Scientist: The target is a DUF3846 domain-containing protein from Actinomycetes: MKVIKLSTDGTVEQLTIDDEHKLTGLQQLVGGDVQSIALTEKVDLVMHEEAKFIRGHKANPVAGRLLRHFDIPLLPGDYIAGDTVLVGVDGPDWISVPDSTAGTIEFLGFQITQKDDA

The starting antibody Fv is: VH: EVQLVESGAEVKKPGASVKVSCKASGYTITDYYMHWVRQAPGQRLEWMGWIVPKKGKTKYSQKFQDRVTITRDTSASTAYMELSSLRSEDTAIYYCARLEYFYDGPGGSGFKVSLGYWGQGTLVTVSS VL: QSALTQPASVSGSPGQSITISCTGTSSSVRLIPTVSWFQQHPGKAPKLMLYDVSKRASGVSSRFSGSKSGNTASLTISGLQAEDEADYYCSSGYLGGPVVFGGGTKLTVL

Predicted structure:
């Protein structure tokens, strides 16, 4: 399953995780139990469910820029924290992130690196 | 105090359209999703869609996407739901509901959400 | 046709505890962590009781509690009272996503 990891240092990486262990793969990439925000009808942003409670956490500026691009309102002063992962959705299922997602990221001025696996 | 006040009950014939209004007060309407949920007599709650009033972005349930239009007038602090090509099975109470954000403290998750505020409901009766 | 299944009815006597289940399918596992519970008395709008599986909405009695295990979220009402007689709905939804409602459960207090 193809995903895009957005790190707090501004790194954007395309990765593959195991289709038979999707939840575990996402948990490993974000560092704990997960929560989601829907960016589009086909793409979710997955993040740590308690990222702001982690000592020394950092804001995620790439994820924040994507929320602004897709007009996802947050309350004043709120932000995305920690490493996050873009993943595709089909009804109740996680699937590979759509290829068009990489194009949107590059359009916004971010460079995507390839990583062989997660 | 957050309040959602919906327009009055309506009686419609099959094939007509209905437009229900939801006037919001006690908060800035542009900061929050407004959802629409209906309930036919003795039936379950059904989600119809939402709007982000700031730019008018919408998402619709697949069941209703061909007949529902959700809009807003931010200067009037009002959201609207229009359902076209009415059938007798569209007889229901139509609710607006505001998305609420929940925090577990100053550094909380910020993205725990639910439908915390509801309008009183608008009965729409479709009779032949 | 809902991805969340509830029993049609449950009943209990005053002072007892009852539990209402909300079960997803195997393909619905990502829906369970965002379950909310709503109480609806006849002729009234739904009222949010629990969100995020187990968090109580403001002003909701500690008699209402929530939990999850596997593909099931549960609402437990302890110290059952006559005023608890209502319909109860589970839902799942997250920021920017759709909302899915369960079929509802009628609670009768005998």
């Amino acid at each position: 399953m193809k995903v895009i990891k957005l790190s707090t240092d501004g790194t954007v990486e395309q990765l593959t995780i195991d289709d038979e262990h999707k939840l575990t793969g996402l948990q490993q990439l974000v560092g704990g139990d997960v929560q989601s925000i829907a960016l589009t009808e086909k793409v979710d942003l997955v993040m740590h469910e308690e990222a702001k409670f982690i000592r020394g956490h950092k804001a995620n500026p790439v994820a924040g820029r994507l929320l602004r691009h897709f007009d996802i309102p947050l309350l004043p002063g709120d932000y995305i924290a920690g490493d996050t992962v873009l993943v595709g959705v089909d009804g109740p299922d996680w699937i590979s992130v759509p290829d068009s997602t990489a194009g949107t990221i590059e359009f916004l001025g971010f460079q995507i690196t390839q990583k062989d696996d997660a | 105090e957050v309040q959602l006040v919906e327009s009055g009950a309506e009686v419609k014939k099959p094939g007509a359209s209905v437009k229900v209004s939801c006037k919001a007060s006690g908060y800035t309407i542009t900061d929050y999703y407004m959802h629409w949920v209906r309930q036919a007599p003795g039936q379950r709650l059904e989600w119809m869609g939402w709007i982000v009033p700031k730019k008018g972005k919408t998402k619709y349930s697949q069941k209703f996407q061909d007949r529902v239009t959700i809009t807003r007038d931010t200067s009037a602090s009002t959201a609207y739901m229009e359902l076209s090509s009415l059938r007798s099975e569209d007889t229901a109470i139509y609710y607006c509901a505001r998305l609420e954000y929940f925090y577990d403290g100053p550094g909380g998750s910020g993205f725990k959400v639910s439908l915390g505020y509801w309008g009183q409901g608008t009965l729409v009766t479709v009779s032949s | 046709q809902s991805a969340l299944t509830q029993p049609a009815s449950v009943s209990g006597s005053p002072g007892q505890s009852i539990t209402i289940s909300c079960t997803g399918t195997s393909s619905s596992v990502r829906l369970i962590p965002t379950v909310s519970w709503f109480q609806q008395h006849p002729g009234k709008a739904p009222k949010l009781m629990l969100y995020d599986v187990s968090k109580r909405a403001s002003g909701v009695s500690s008699r209402f509690s929530g939990s999850k295990s596997g593909n099931t979220a549960s609402l437990t009402i302890s110290g059952l009272q006559a005023e608890d007689e209502a319909d109860y709905y589970c839902s799942s939804g997250y920021l920017g996503g759709p909302v899915v409602f369960g079929g509802g459960t009628k609670l009768t207090v005998l």

Colleague: All structures and outcomes here are computed, with a model scoring each interface, rather than measured.

Scientist: Numbering each chain sequentially, with H: for heavy, L: for light and no prefix for the target, what does H:Gly110 to Val do?

Colleague: It ranks lower. This CDR-H3 glycine grazes the target's Lys52 and Asp78, while valine makes no lasting contact. A branched side chain may restrict the loop's shape.

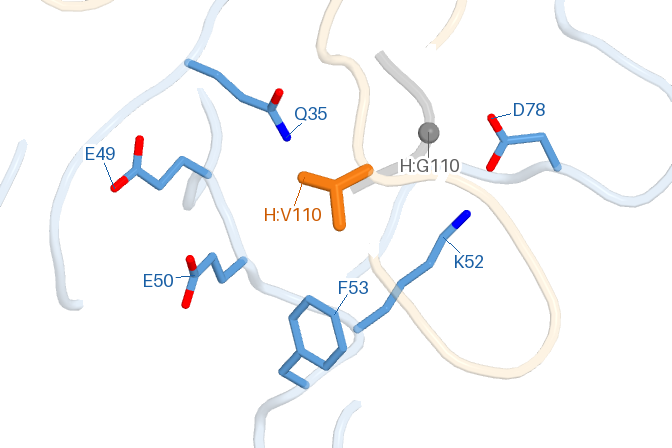
H:Gly110 to Val near target Lys52 and Asp78, with the old side chain gray, the new one orange and target residues blue. In every panel, a dashed line is a polar contact in that particular model; the description keeps to bonds found in a majority of the models.

Scientist: What about H:Tyr101 to Ala, in the same loop?

Colleague: That is far inferior by the score. Tyrosine hydrogen-bonds to the backbone of target Pro73 and rests against Leu75. Alanine has neither the polar group nor the reach, and no reliable pose emerges.

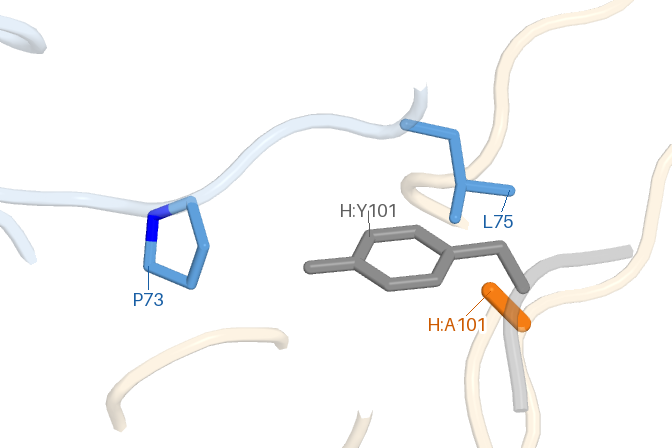
H:Tyr101 to Ala, with target Pro73 and Leu75.

Scientist: And H:Tyr101 to Phe?

Colleague: It also ranks far worse, with an uncertain pose. Phenylalanine lacks only the hydroxyl that can bond to target Pro73, so the ring alone seems insufficient.

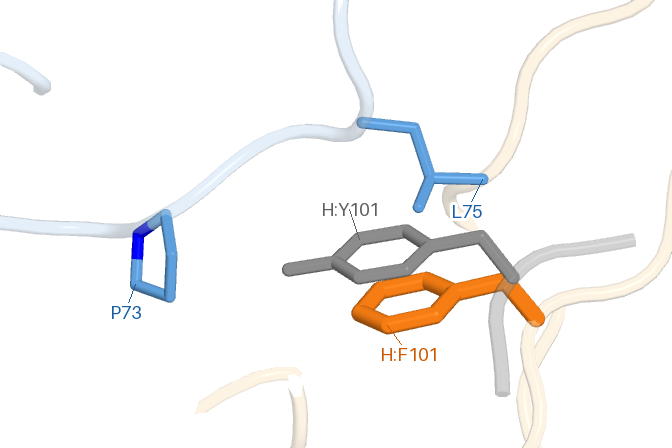
H:Tyr101 to Phe beside target Pro73 and Leu75.

Scientist: How does H:Tyr33 to Arg fare in CDR-H1?

Colleague: It is predicted to be strongly deleterious. The tyrosine lies against target Pro73, and with arginine the complex cannot be placed confidently. A flexible, charged side chain is probably a poor substitute for an aromatic face on proline.

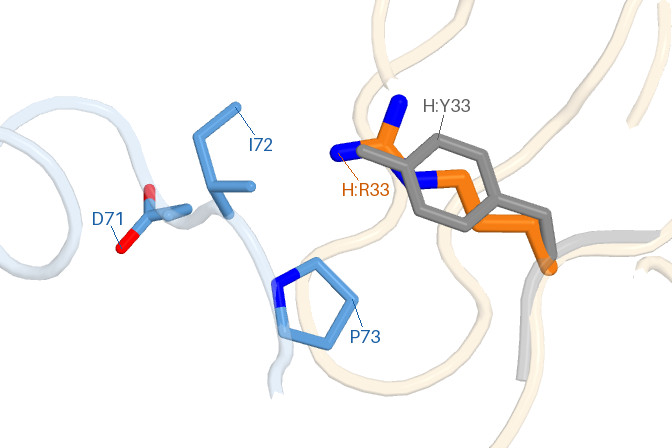
H:Tyr33 to Arg laid onto the parent's pose, with target Asp71, Ile72 and Pro73.

Scientist: What happens with H:Tyr101 to Met?

Colleague: The mutant ranks lower. Methionine still touches target Leu75 but loses the Pro73 hydrogen bond. H:Tyr32 also leaves Leu75, H:Val52 leaves Pro73, and L:Arg30 loses its bond to the Pro92 backbone. The contacts don't explain why it suffers less than phenylalanine.

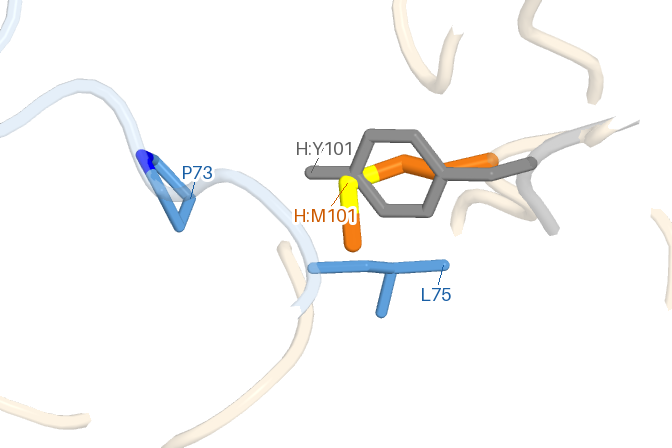
H:Tyr101 to Met, with target Pro73 and Leu75.

Scientist: And H:Phe111 to Met, in CDR-H3?

Colleague: That is predicted to be neutral, so the parent stays. Phenylalanine nestles among target Gln35, Ile37, Met47, Leu74, Asp78 and Ile80. Methionine gives up Met47 and Asp78 but holds the rest, while the H:Ser109 backbone gains a hydrogen bond to Lys52. A long, pliable hydrophobe apparently suits this largely nonpolar site too.

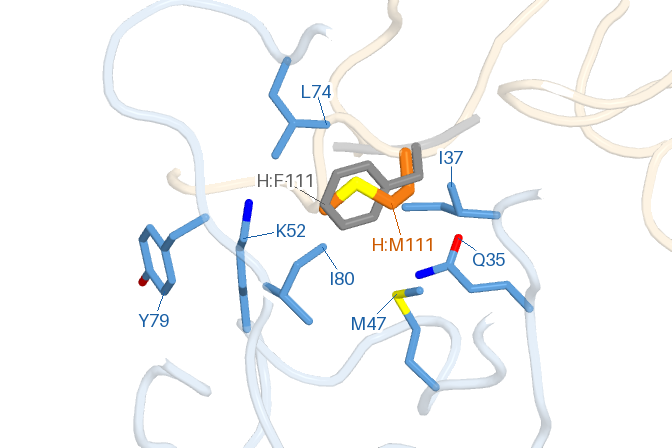
H:Phe111 to Met among target Gln35, Ile37, Met47, Leu74 and Ile80.

Scientist: What does H:Pro106 to Ser do in that loop?

Colleague: It ranks higher and becomes the parent. Proline has no stable contact, and serine only brushes target Phe53. Elsewhere, H:Lys57 gains a hydrogen bond to the Leu39 backbone. Removing proline's constraint may let the loop settle, though the local contacts explain little.

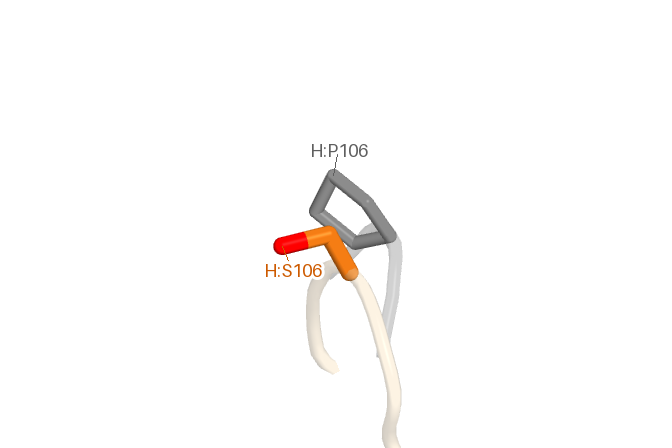
H:Pro106 to Ser, with no target residue close enough to be drawn.

Scientist: How does H:Tyr101 to Ala fare on this parent?

Colleague: Again it ranks far worse, and the pose is unreliable. The serine evidently cannot compensate for removing the tyrosine that meets target Pro73 and Leu75.

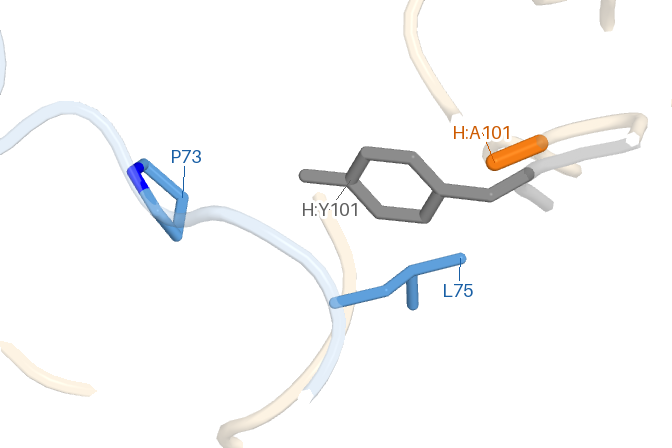
H:Tyr101 to Ala beside target Pro73 and Leu75.

Scientist: In CDR-L1, what about L:Pro33 to Leu?

Colleague: It is superior by the score and is carried forward. Proline makes no lasting contact, whereas leucine reaches target Trp94, a natural hydrophobic partner. H:Lys59 gains a salt bridge to Glu41, L:Ser28 bonds to the Pro92 backbone and L:Arg30 packs against Val89, while H:Lys57 releases Leu39. The benefit may therefore extend beyond leucine's own contact.

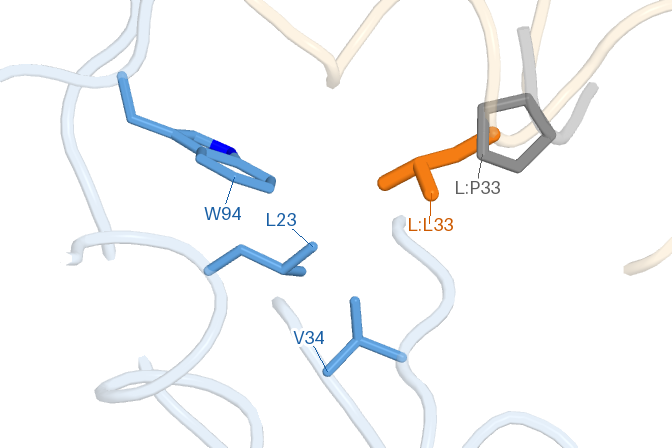
L:Pro33 to Leu, with target Leu23, Val34 and Trp94.

Scientist: And H:Tyr101 to Val?

Colleague: This one is inferior by the score. Valine keeps the contact with target Leu75 but cannot bond to Pro73, and H:Lys55 stops packing against Asp71. As with methionine, hydrophobic contact seems to replace only part of what tyrosine offers.

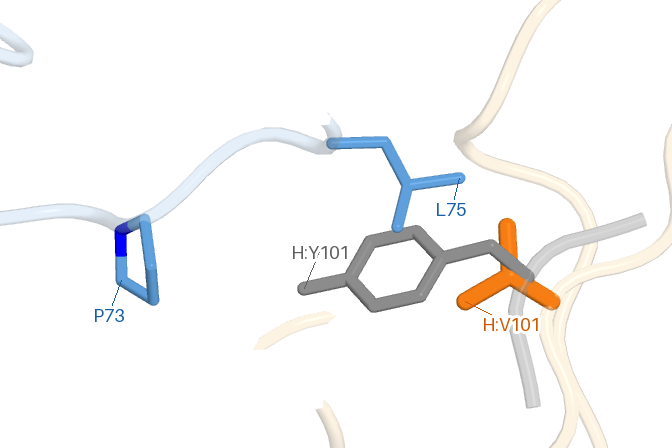
H:Tyr101 to Val, with target Pro73 and Leu75.

Scientist: What if H:Asp104 to His is paired with L:Ser26 to Trp?

Colleague: Together they rank lower. In CDR-H3, histidine retains aspartate's contact with target Phe53 and removes a negative charge near Glu50, which ought to be welcome. In CDR-L1, serine skims Pro92 and Asp93, but tryptophan finds no steady partner, and L:Ser28 loses its Pro92 bond. Neither swap can be blamed separately.

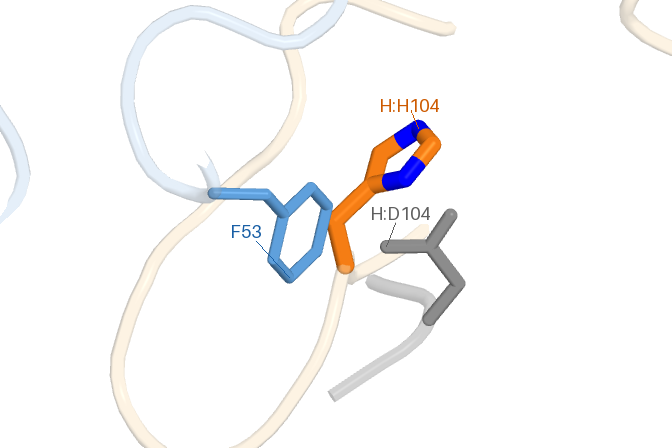
H:Asp104 to His beside target Phe53.

Scientist: How about L:Thr34 to Tyr with L:Gly96 to Asn?

Colleague: The pair is predicted to be beneficial, and both enter the parent. In CDR-L1, threonine has no stable contact, while tyrosine lies along target Gln35 and Ser36 and hydrogen-bonds to Ser36. In CDR-L3, glycine only grazes Ala38, whereas asparagine bonds to its backbone and packs against Ala38 and Ile72.

Both add polar partners along a target strand, so the credit cannot be divided. H:Tyr101 loses its Pro73 bond here, suggesting that this bond is not indispensable.

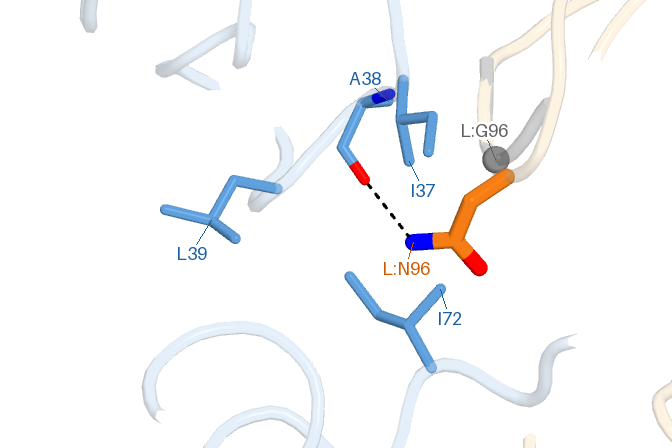
L:Gly96 to Asn, with target Ile37, Ala38, Leu39 and Ile72.

Scientist: What does H:Phe111 to Leu do?

Colleague: It ranks worse. Leucine leaves phenylalanine's site for target Leu75, and the pose shifts. H:Gly107 forms backbone bonds with Ala51 and Lys52, as does H:Gly108 with Glu49. However, H:Tyr33 loses Pro73, H:Lys55 its Asp71 salt bridge and H:Lys57 its Phe70 backbone bond. Since methionine is tolerated on an earlier parent, reach and shape probably matter more than aromaticity.

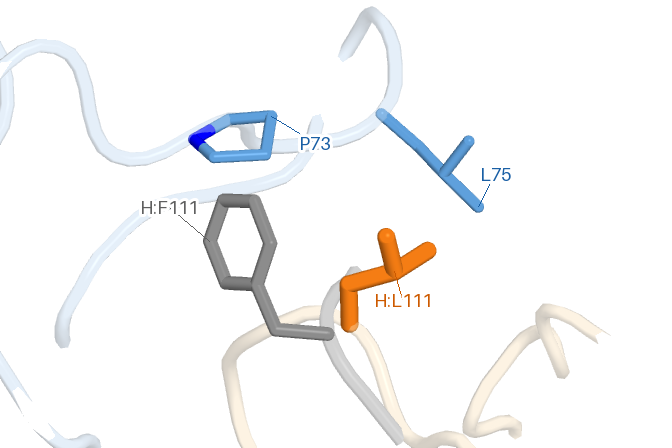
H:Phe111 to Leu, with the parent laid onto the new pose and target Pro73 and Leu75 drawn.

Scientist: And L:Arg30 to Trp, in CDR-L1?

Colleague: That is predicted to be deleterious. Arginine forms a salt bridge with target Asp44, bonds to the Gly91 backbone and packs against Val89, Pro92 and Trp94. Tryptophan keeps much of this and adds a Pro92 backbone bond, but loses Asp44 and Val89.

L:Ser26 also lets go of Pro92 and Asp93, and L:Ser28 trades its Pro92 bond for packing, although L:Tyr34 gains a Ser36 backbone bond. The missing charge pair is a plausible cause.

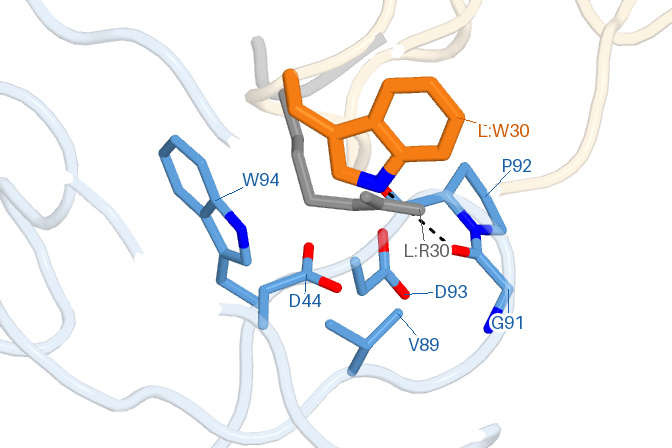
L:Arg30 to Trp, with target Asp44, Val89, Gly91, Pro92 and Trp94.

Scientist: What about L:Leu33 to Phe together with L:Tyr94 to Phe?

Colleague: The mutant ranks far lower. L:Phe33 keeps target Trp94 and adds Leu23 and Val34. In CDR-L3, L:Tyr94 spans Ser36, Ile37, Ala38 and Asp44 and hydrogen-bonds to Asp44, while phenylalanine retains only Ala38. L:Ser26 and L:Ser28 lose their bonds to Asp93 and Pro92 too. The absent hydroxyl is a suspect, but neither swap is tested alone.

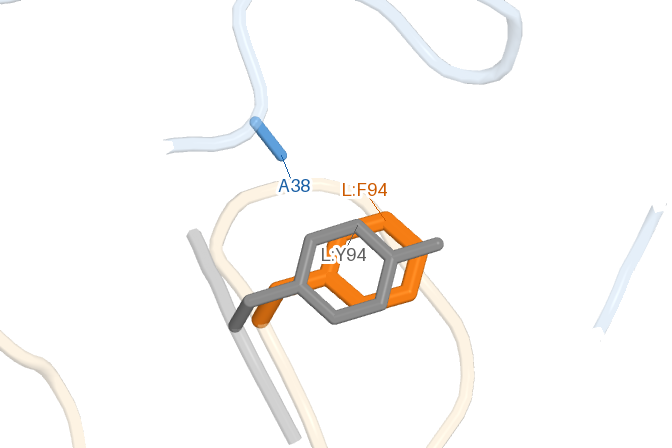
L:Tyr94 to Phe, with the parent laid onto the new pose and target Ala38 drawn.

Scientist: How does H:Tyr33 to Trp fare?

Colleague: It is much inferior by the score. Both rings sit against target Pro73, so the contacts don't account for the drop. Taken with arginine, it suggests a preference for tyrosine's particular size and shape.

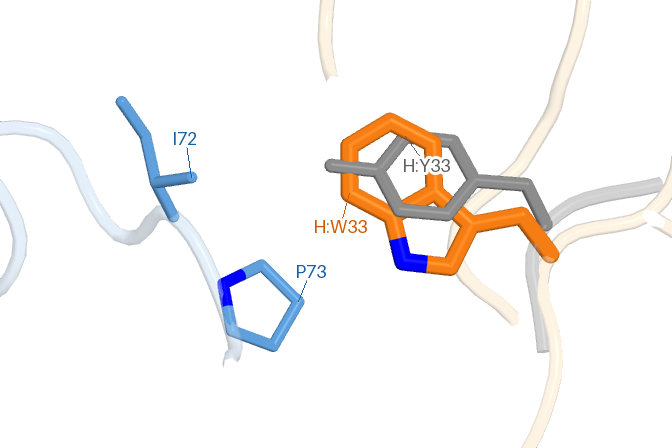
H:Tyr33 to Trp beside target Ile72 and Pro73.

Scientist: And L:Leu95 to Ala, in CDR-L3?

Colleague: It ranks far worse. Leucine packs against target Ile37 and pairs backbone to backbone with Ala38, and alanine holds neither contact. H:Tyr33 also loses Pro73, H:Tyr101 loses Leu75 and H:Phe111 loses Asp78. The leucine side chain probably seats the loop for that backbone pairing and steadies the wider interface.

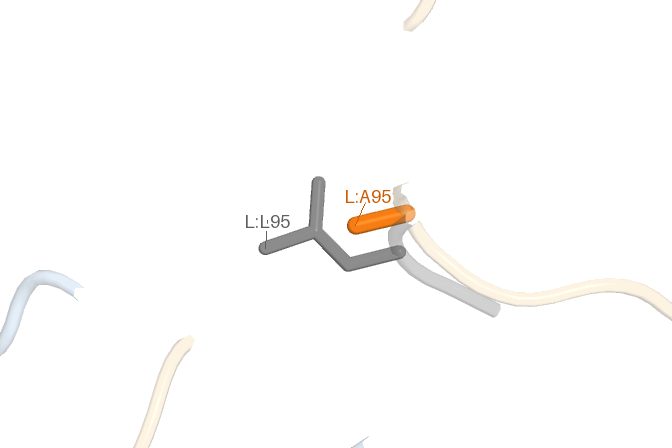
L:Leu95 to Ala, with the parent laid onto the new pose and no target residue close enough to be drawn.

Scientist: Which design comes out best overall?

Colleague: The one carrying H:Pro106 to Ser, L:Pro33 to Leu, L:Thr34 to Tyr and L:Gly96 to Asn. It ranks far higher than the start, and its predicted interface is confident.

Its sequence is: VH: EVQLVESGAEVKKPGASVKVSCKASGYTITDYYMHWVRQAPGQRLEWMGWIVPKKGKTKYSQKFQDRVTITRDTSASTAYMELSSLRSEDTAIYYCARLEYFYDGSGGSGFKVSLGYWGQGTLVTVSS VL: QSALTQPASVSGSPGQSITISCTGTSSSVRLILYVSWFQQHPGKAPKLMLYDVSKRASGVSSRFSGSKSGNTASLTISGLQAEDEADYYCSSGYLNGPVVFGGGTKLTVL

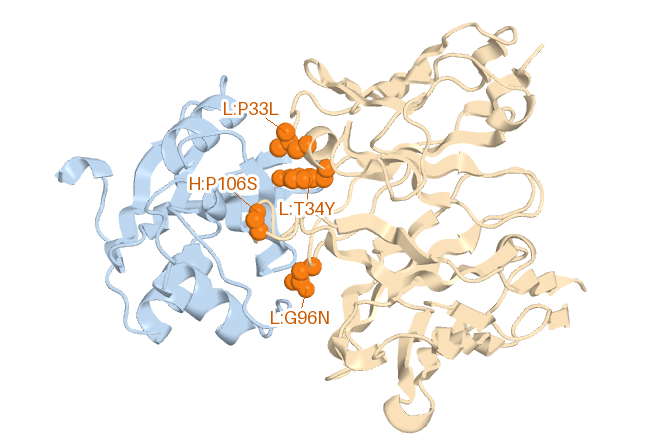
The whole final complex, with the target pale blue, the binder pale orange and side chains that differ from the start as orange spheres.

Scientist: So what does this target want from a binder?

Colleague: In the heavy chain, the predictions favor H:Tyr33 against target Pro73, H:Tyr101 against Leu75, and phenylalanine, or perhaps methionine, at H:111 in the site lined by Ile37, Leu74 and Ile80. They also prefer glycine at H:110 and serine over proline at H:106.

In the light chain, they favor L:Arg30 and L:Tyr94 as partners for target Asp44, L:Leu33 against Trp94, and L:Leu95 against Ile37. L:Tyr34 and L:Asn96 are favored as a pair, bonding to Ser36 and Ala38.

They argue against replacing either of those heavy-chain tyrosines, even with another aromatic, and against leucine at H:111, alanine at L:95 or trading the charge at L:30 for bulk.